User: The target is a DUF7674 domain-containing protein from Chitinophaga.

Target sequence: MLPDAKVPLLIAHQIPALSGIQQGAVLTKIIGVFSAYTRNAIREGQVPEIRKCLSMAGVLYKNGSKGLKNAIESVFLYSISPFLDSPIKSYLPVSLRQIRHQIILNNALC

Starting nanobody, numbered sequentially along the chain: QVQLQESGGGLVQPGGSLRLSCAASGTSVNSFQMGWYRQAPGKERELVASIIGGIYKKYAESVEGRFTISRDNVKNTLYLQMNSLKPEDTAMYYCRDEETDSWGQGTQVTVSS

In silico complex, binder last:
């Protein structure tokens, strides 16, 4: 299991622009910053960066604590859900596709 | 698609060492997580070592302290250094790209006296 304390380091290693995330920050804040970065890459059509962000979200989910899994579901996938009717859904890792489906069904009430 | 080629397997005496390599090629791939797996005759394939982002490494309890996973990001090559080899390490060893769920063909490691 990936320790929560390693999450900001892993994110910063792959996305140097996010190296400013505080090490003591709550997981939902860490994933919130990562989600905002991912939304910007989507809005700007930066396909290589979109693929990297979605792949990283999948790895964090697969290897993370229960708290990290919840943050990926409730913060990351929720944040990008408005864009998942577009071609970027094909970049979603297998680990996230089943969860995306459930989130879409649940968010139909929102 | 990622294509994976393992090499470095062979026959070795107990206590010996081998270094496995896995060369990744093909389409452009962000290989954020990779791993080594093994399958002994009559057993299910099991995780041996995993590496995430080049900085987080995890090992099966049976190999911890003896095996070292590493990655060369420039060459997109994954390594497994196997020291103090034991007969129970005898297996087919596979490289896996965890993001694409791609497997190599495997390389045989045989540890016998």
């Amino acid at each position: 299991m990936l320790p929560d304390a390693k999450v900001p380091l892993l994110i910063a290693h792959q996305i140097p622009a996010l190296s400013g995330i505080q090490q003591g920050a709550v997981l939902t804040k860490i994933i919130g910053v990562f989600s905002a970065y991912t939304r910007n890459a989507i809005r700007e059509g930066q396909v290589p960066e979109i693929r990297k962000c979605l792949s990283m979200a999948g790895v964090l989910y697969k290897n993370g604590s229960k708290g990290l899994k919840n943050a990926i579901e409730s913060v990351f996938l929720y944040s990008i859900s408005p864009f998942l009717d577009s071609p970027i859904k094909s970049y979603l890792p297998v680990s996230l596709r089943q969860i995306r489906h459930q989130i879409i069904l649940n968010n139909a009430l929102c | 698609q990622v294509q994976l080629q393992e090499s470095g397997g062979g026959l070795v005496q107990p206590g010996g060492s081998l270094r496995l390599s896995c060369a990744a090629s093909g389409t452009s791939v962000n290989s954020f997580q990779m791993g080594w797996y093994r399958q002994a005759p009559g057993k299910e394939r099991e995780l041996v070592a995993s590496i995430i982002g080049g900085i987080y490494k995890k090992y099966a309890e049976s190999v911890e302290g003896r095996f070292t996973i590493s990655r060369d990001n420039v060459k997109n090559t994954l390594y497994l250094q196997m020291n103090s080899l034991k007969p129970e390490d005898t297996a087919m060893y596979y490289c896996r790209d965890e993001e694409t769920d791609s497997w190599g063909q495997g390389t045989q490691v045989t540890v016998s006296s």

Reply: Every structure and effect on binding discussed here is a computed prediction, not a measurement.

User: The first round is G53P/I55V, in the binder's CDR2. With no reliable starting pose, neither old residue has known contacts. Does the pair weaken or strengthen predicted binding?

Reply: It weakens predicted binding, so the starting design remains the current lead. Proline restricts a backbone that glycine leaves flexible, and valine shortens the side chain, but the variant has no reliable pose either, and the cause stays open.

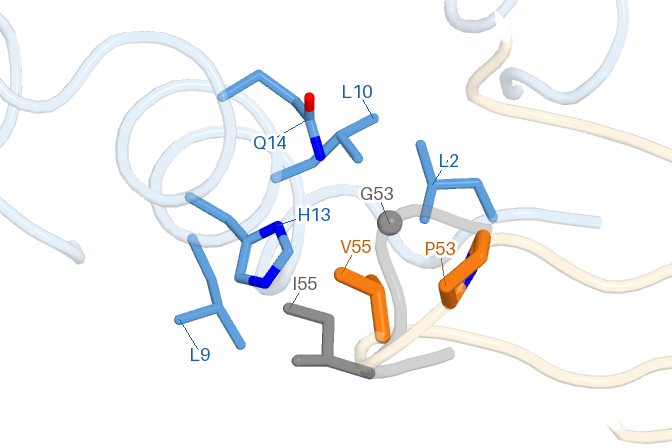
Binder mutations G53P/I55V near target L9, L10, H13 and Q14, with old side chains gray, new ones orange and target residues blue. Only one of the repeated predictions is pictured each time, with dashes for its possible hydrogen bonds; the text goes by what most predictions agree on, which may be fewer bonds.

User: Is I55P/Y56D, also at CDR2 positions without established contacts, a neutral change?

Reply: No, it is predicted to be detrimental and is dropped. The pose is still uncertain. Replacing two bulky side chains with a proline and a charge may remove useful nonpolar surface.

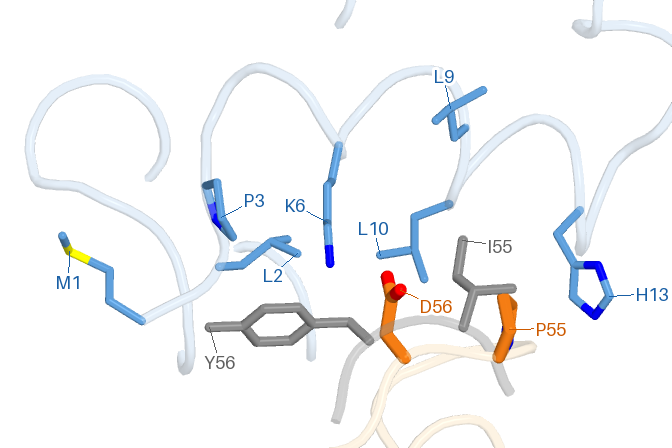
Binder mutations I55P/Y56D with target L2, P3, K6, L9 and L10.

User: In CDR1, the partners of binder F32 and Q33 are unknown. Tighter or looser binding after F32Y/Q33V?

Reply: Looser, by prediction, and the current lead stays. The pair adds a hydroxyl at 32 and removes an amide at 33, but no dependable pose shows which matters.

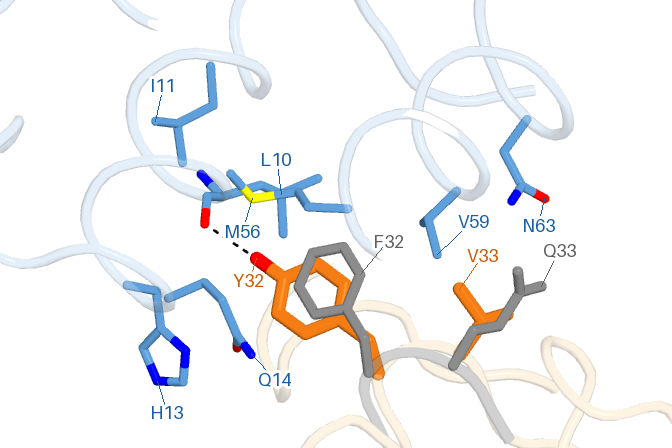
Binder mutations F32Y/Q33V with target L10, Q14, M56 and V59.

User: How would I55L alone, with that isoleucine still unplaced, change the binder's engagement?

Reply: It weakens modelled engagement and is discarded. Leucine is the same size but branches differently, so shape may matter, though there are no trustworthy contacts to check.

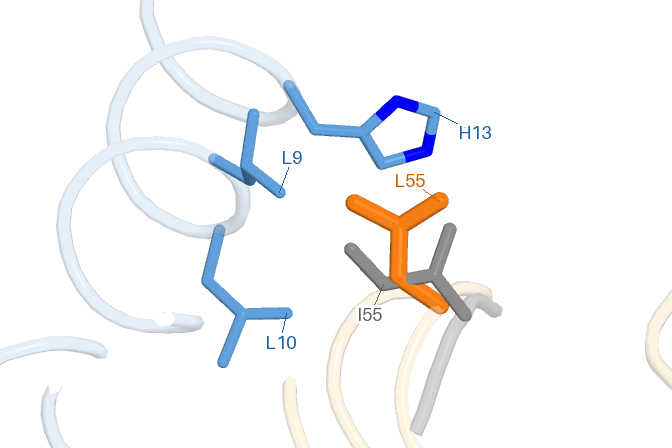
Binder mutation I55L with target L9, L10 and H13.

User: Should F32Y by itself, again with no known contacts to lose, be considered a gain-of-binding variant?

Reply: No, predicted binding is about the same, and it is not kept. The pose remains unresolved. This suggests that the earlier F32Y/Q33V loss comes from Q33V or the combination.

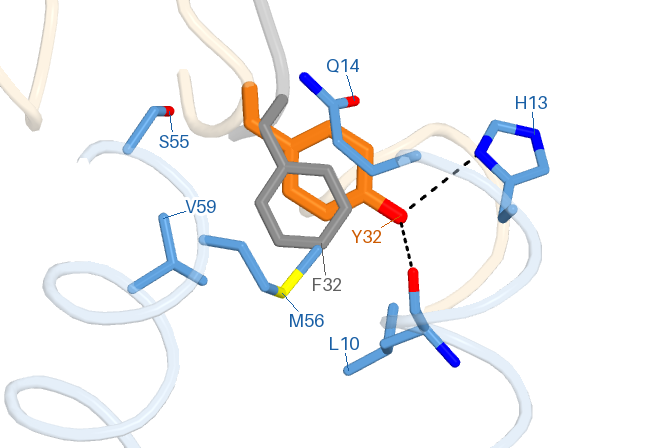
Binder mutation F32Y with target L10, Q14, S55, M56 and V59.

User: Binder N30, in CDR1, has no assigned partner either. Does N30D weaken or strengthen binding?

Reply: Neither; the prediction is steady and the current lead stands. Aspartate adds a negative charge with little change in shape, and the binder still has no settled position.

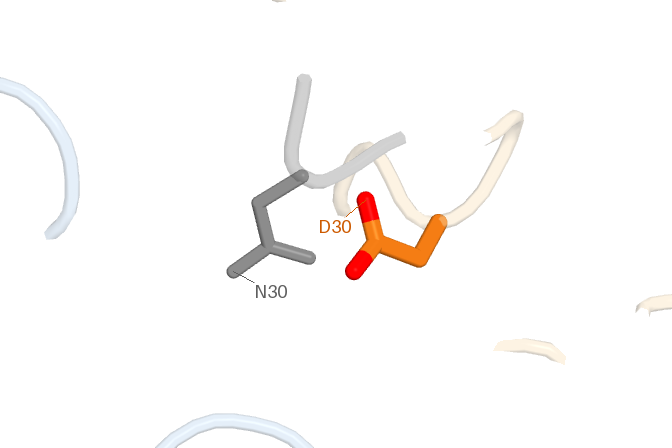
Binder mutation N30D, with the old binder laid onto the new pose and no target residue near enough to draw.

User: F32L/I55F takes an aromatic ring from CDR1 and adds one to CDR2, both at sites with undefined contacts. Is that neutral?

Reply: Yes, roughly neutral in the prediction, and it is not carried forward. Both positions stay hydrophobic, but without a credible pose, tolerance cannot be told from effects that cancel.

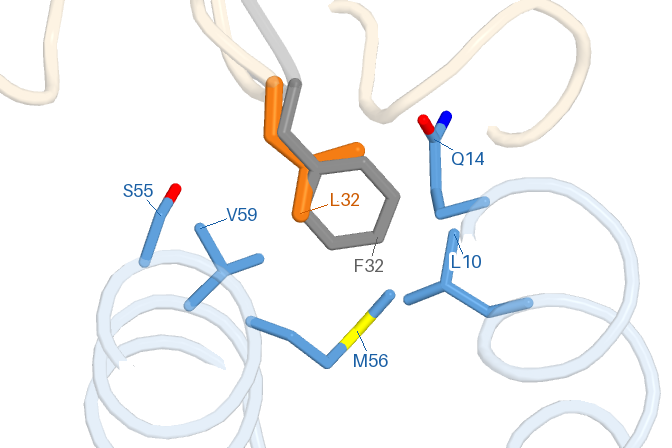
The binder's F32L mutation with target L10, Q14, S55, M56 and V59.

User: Tighter or looser after Q33E, which puts a charge on the binder's unplaced CDR1 glutamine?

Reply: Predicted binding is tighter, and this becomes the current lead. A defined pose appears, with binder E33 resting against target V59 and forming a salt bridge with target K62. Glutamate keeps glutamine's reach, so pairing its charge with that helix lysine probably anchors the binder.

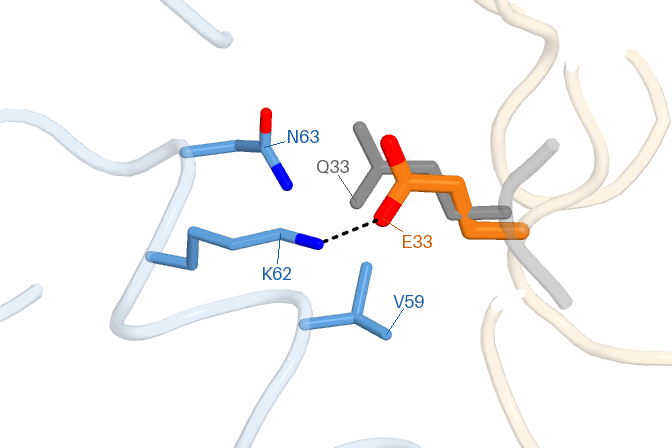
Binder mutation Q33E with target V59, K62 and N63.

User: In this lead, binder N30 makes a backbone hydrogen bond to target Q14, and E33 holds target V59 and K62. How would N30D/E33D change engagement?

Reply: It greatly weakens predicted engagement, so the current lead stays. The defined pose is gone. Aspartate is a carbon shorter than glutamate and may not reach target K62 well. N30D could also contribute, since its neutral result came from a binder with no settled pose.

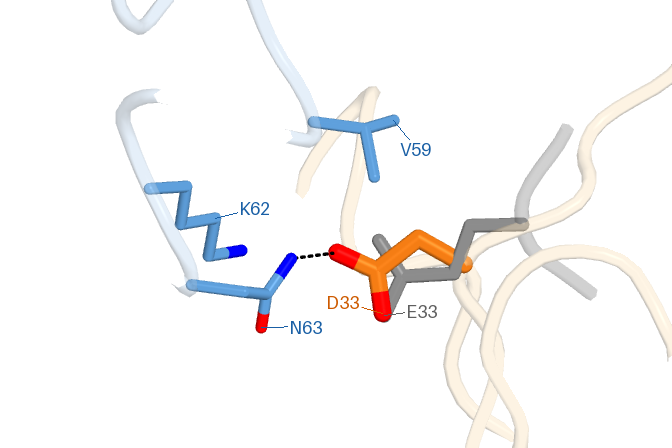
The binder's E33D mutation with target V59, K62 and N63.

User: Binder I52, in CDR2, lies against target V59 and N63. Binder Y56 touches target M1, L2 and P3 and hydrogen-bonds to the M1 backbone. Should I52E/Y56F count as a gain-of-binding variant?

Reply: No, it is predicted to lose a great deal of binding and is dropped. No reliable pose survives. A charge beside the target's valine may be costly, and phenylalanine lacks tyrosine's hydrogen-bonding hydroxyl, but the two effects cannot be separated.

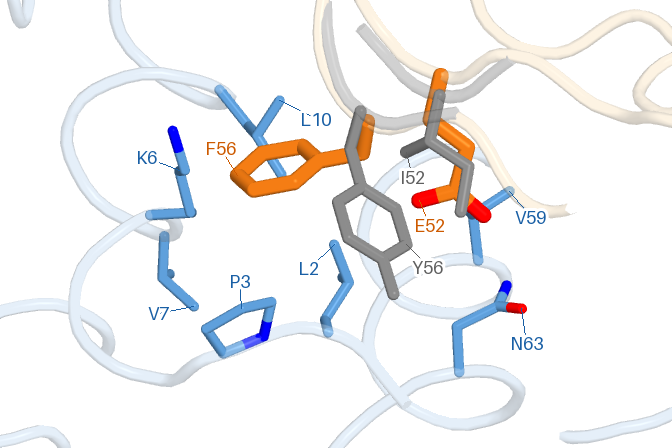
Binder mutations I52E/Y56F, laid onto the earlier design's pose, with target L2, P3, V59 and N63.

User: Binder G53 makes a backbone hydrogen bond to target H13, and Y56 still sits on the target's first residues. Does G53F/Y56W weaken or strengthen binding?

Reply: It strengthens predicted binding by a large margin, and both mutations enter the current lead. Binder F53 nestles among target L10, Q14, M56, V59 and L60, with its backbone now bonding to Q14. Binder W56 contacts target L2, P3 and K6, without the bond to M1.

Nearby, binder F32 shifts from target L10 and V59 toward target K52 and S55, and binder E33 packs against target K62. Filling a largely hydrophobic patch between helices with a ring is a plausible reason for the gain, though neither mutation is tested alone.

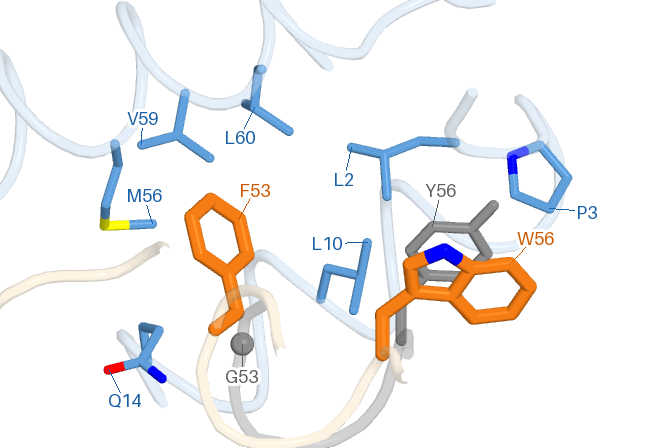
Binder mutations G53F/Y56W with target L2, P3, L10, Q14, M56, V59 and L60.

User: Binder F53 occupies that patch, while E98 in CDR3 forms a salt bridge with target K62. Is F53I/E98T neutral?

Reply: No, it is predicted to be highly detrimental, and the current lead holds. Binder I53 touches the same residues but lacks the backbone bond to target Q14, and T98 only grazes target K62. Binder E33 loses its packing on target V59 and K62, and binder I52 leaves target L2, while F32 regains target V59. The lost charge pair, the smaller side chain at 53, or both may be responsible.

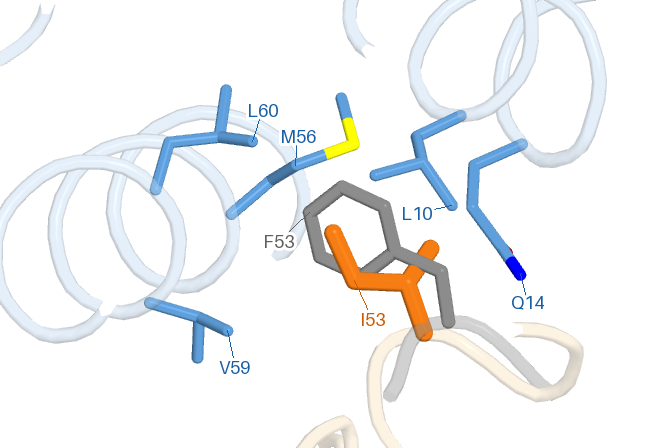
The binder's F53I mutation with target L10, Q14, M56, V59 and L60.

User: In the current lead, binder I52 touches target L2 and N63. Tighter or looser after I52W?

Reply: Much looser in the prediction, so isoleucine stays. Tryptophan meets the same target residues, but the salt bridge between binder E98 and target K62 disappears. The larger ring probably nudges the binder out of position, disturbing a contact made by another loop.

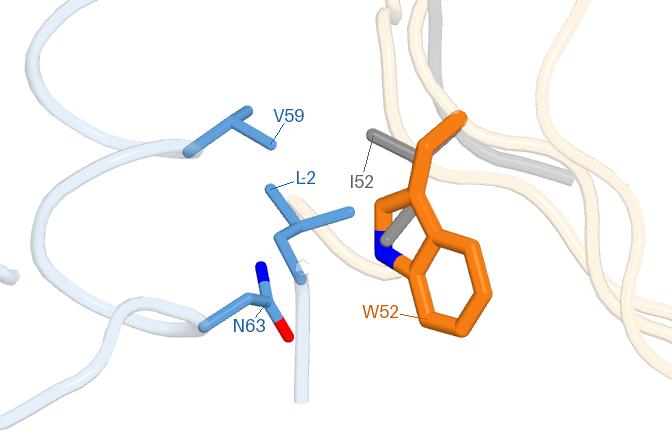
Binder mutation I52W with target L2, V59 and N63.

User: Binder E33 packs against target V59 and K62, pairs with the K62 charge and hydrogen-bonds to target N63. How would E33R change engagement?

Reply: It sharply weakens predicted engagement and is rejected. The binder no longer has a dependable pose. Arginine puts a positive charge by the target's lysine, likely turning attraction into repulsion.

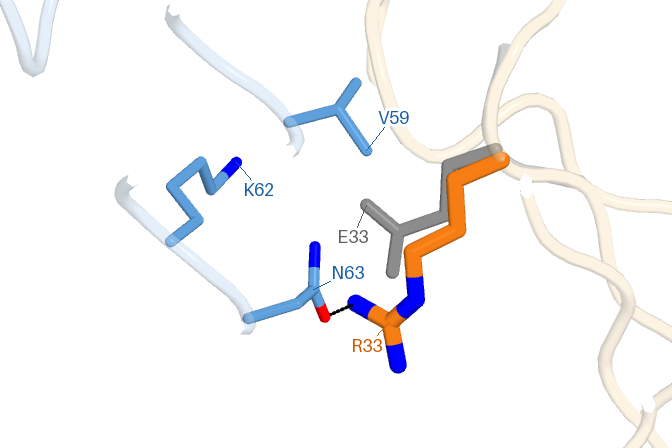
Binder mutation E33R with target V59, K62 and N63.

User: Binder S28, in CDR1, has no consistent target contact, and W56 rests on target L2, P3 and K6. Should S28T/W56Y be considered a gain-of-binding variant?

Reply: Yes, it gains predicted binding and becomes the current lead. Binder T28 makes no lasting contact either, and Y56 touches the same residues as tryptophan, so the contacts do not explain the gain. Tryptophan is evidently dispensable here, which hints that F53 drives the earlier jump.

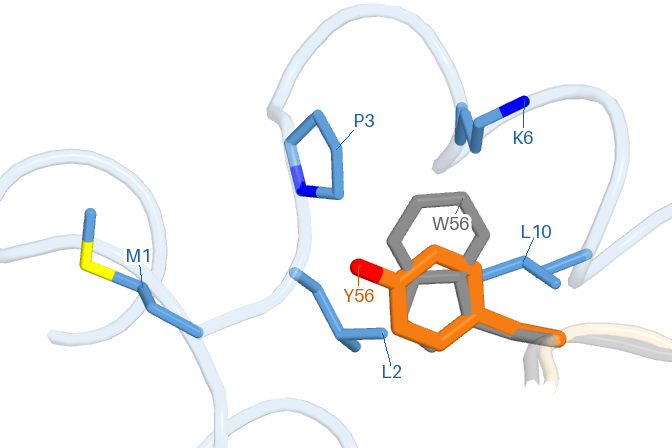
The binder's W56Y mutation with target L2, P3 and K6.

User: Binder E33 still engages target V59, K62 and N63, and binder I52 touches target L2 and N63. Does E33D/I52Q weaken or strengthen binding?

Reply: It greatly weakens predicted binding, and the current lead stays. The pose becomes unreliable. A shorter acid may strain the salt bridge, and glutamine puts a polar group at a packing site, but neither is isolated.

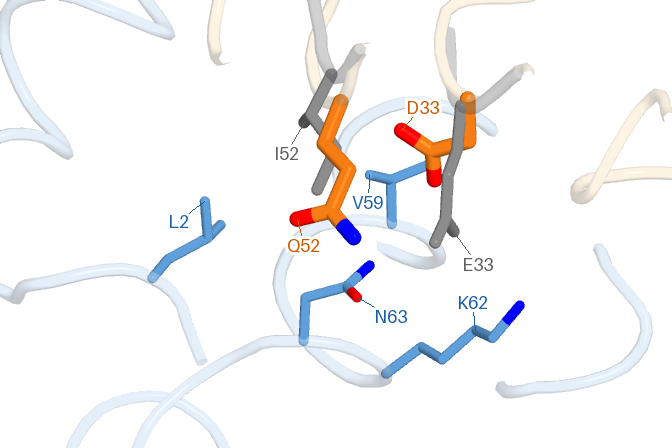
Binder mutations E33D/I52Q, laid onto the earlier design's pose, with target L2, V59, K62 and N63.

User: Which design comes out best overall?

Reply: The one carrying S28T/Q33E/G53F. Its predicted binding is far better than the start's, with moderate confidence in the interface.

Final sequence: QVQLQESGGGLVQPGGSLRLSCAASGTTVNSFEMGWYRQAPGKERELVASIIFGIYKKYAESVEGRFTISRDNVKNTLYLQMNSLKPEDTAMYYCRDEETDSWGQGTQVTVSS

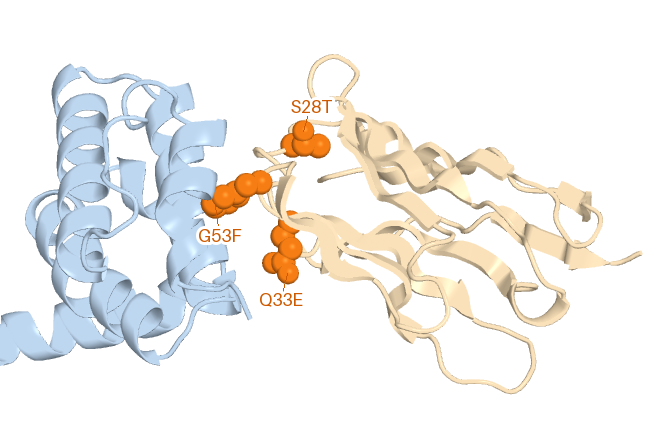
The whole final complex, with the target pale blue, the binder pale orange and side chains that differ from the start as orange spheres.

User: What does this target want from a binder?

Reply: The predictions favor acidic side chains around target K62, supplied by binder E33 and E98, with the best single-mutation evidence for glutamate at 33. They also favor phenylalanine at binder 53, on the patch formed by target L10, Q14, M56, V59 and L60.

Around these, the favored design has a medium-sized hydrophobic residue at binder 52 against target L2 and N63, isoleucine at binder 55 against target L9, L10 and H13, and an aromatic at binder 56 over target L2, P3 and K6. Binder F32 covers target Q14, K52, S55 and M56. Binder N30 touches target K52, and binder E99 hydrogen-bonds to target S55.

The predictions argue against arginine at binder 33 and tryptophan at binder 52. On evidence from paired mutations only, they also disfavor aspartate or valine at 33, polar or charged residues at 52, proline in CDR2, and giving up the F53 ring and E98 charge together.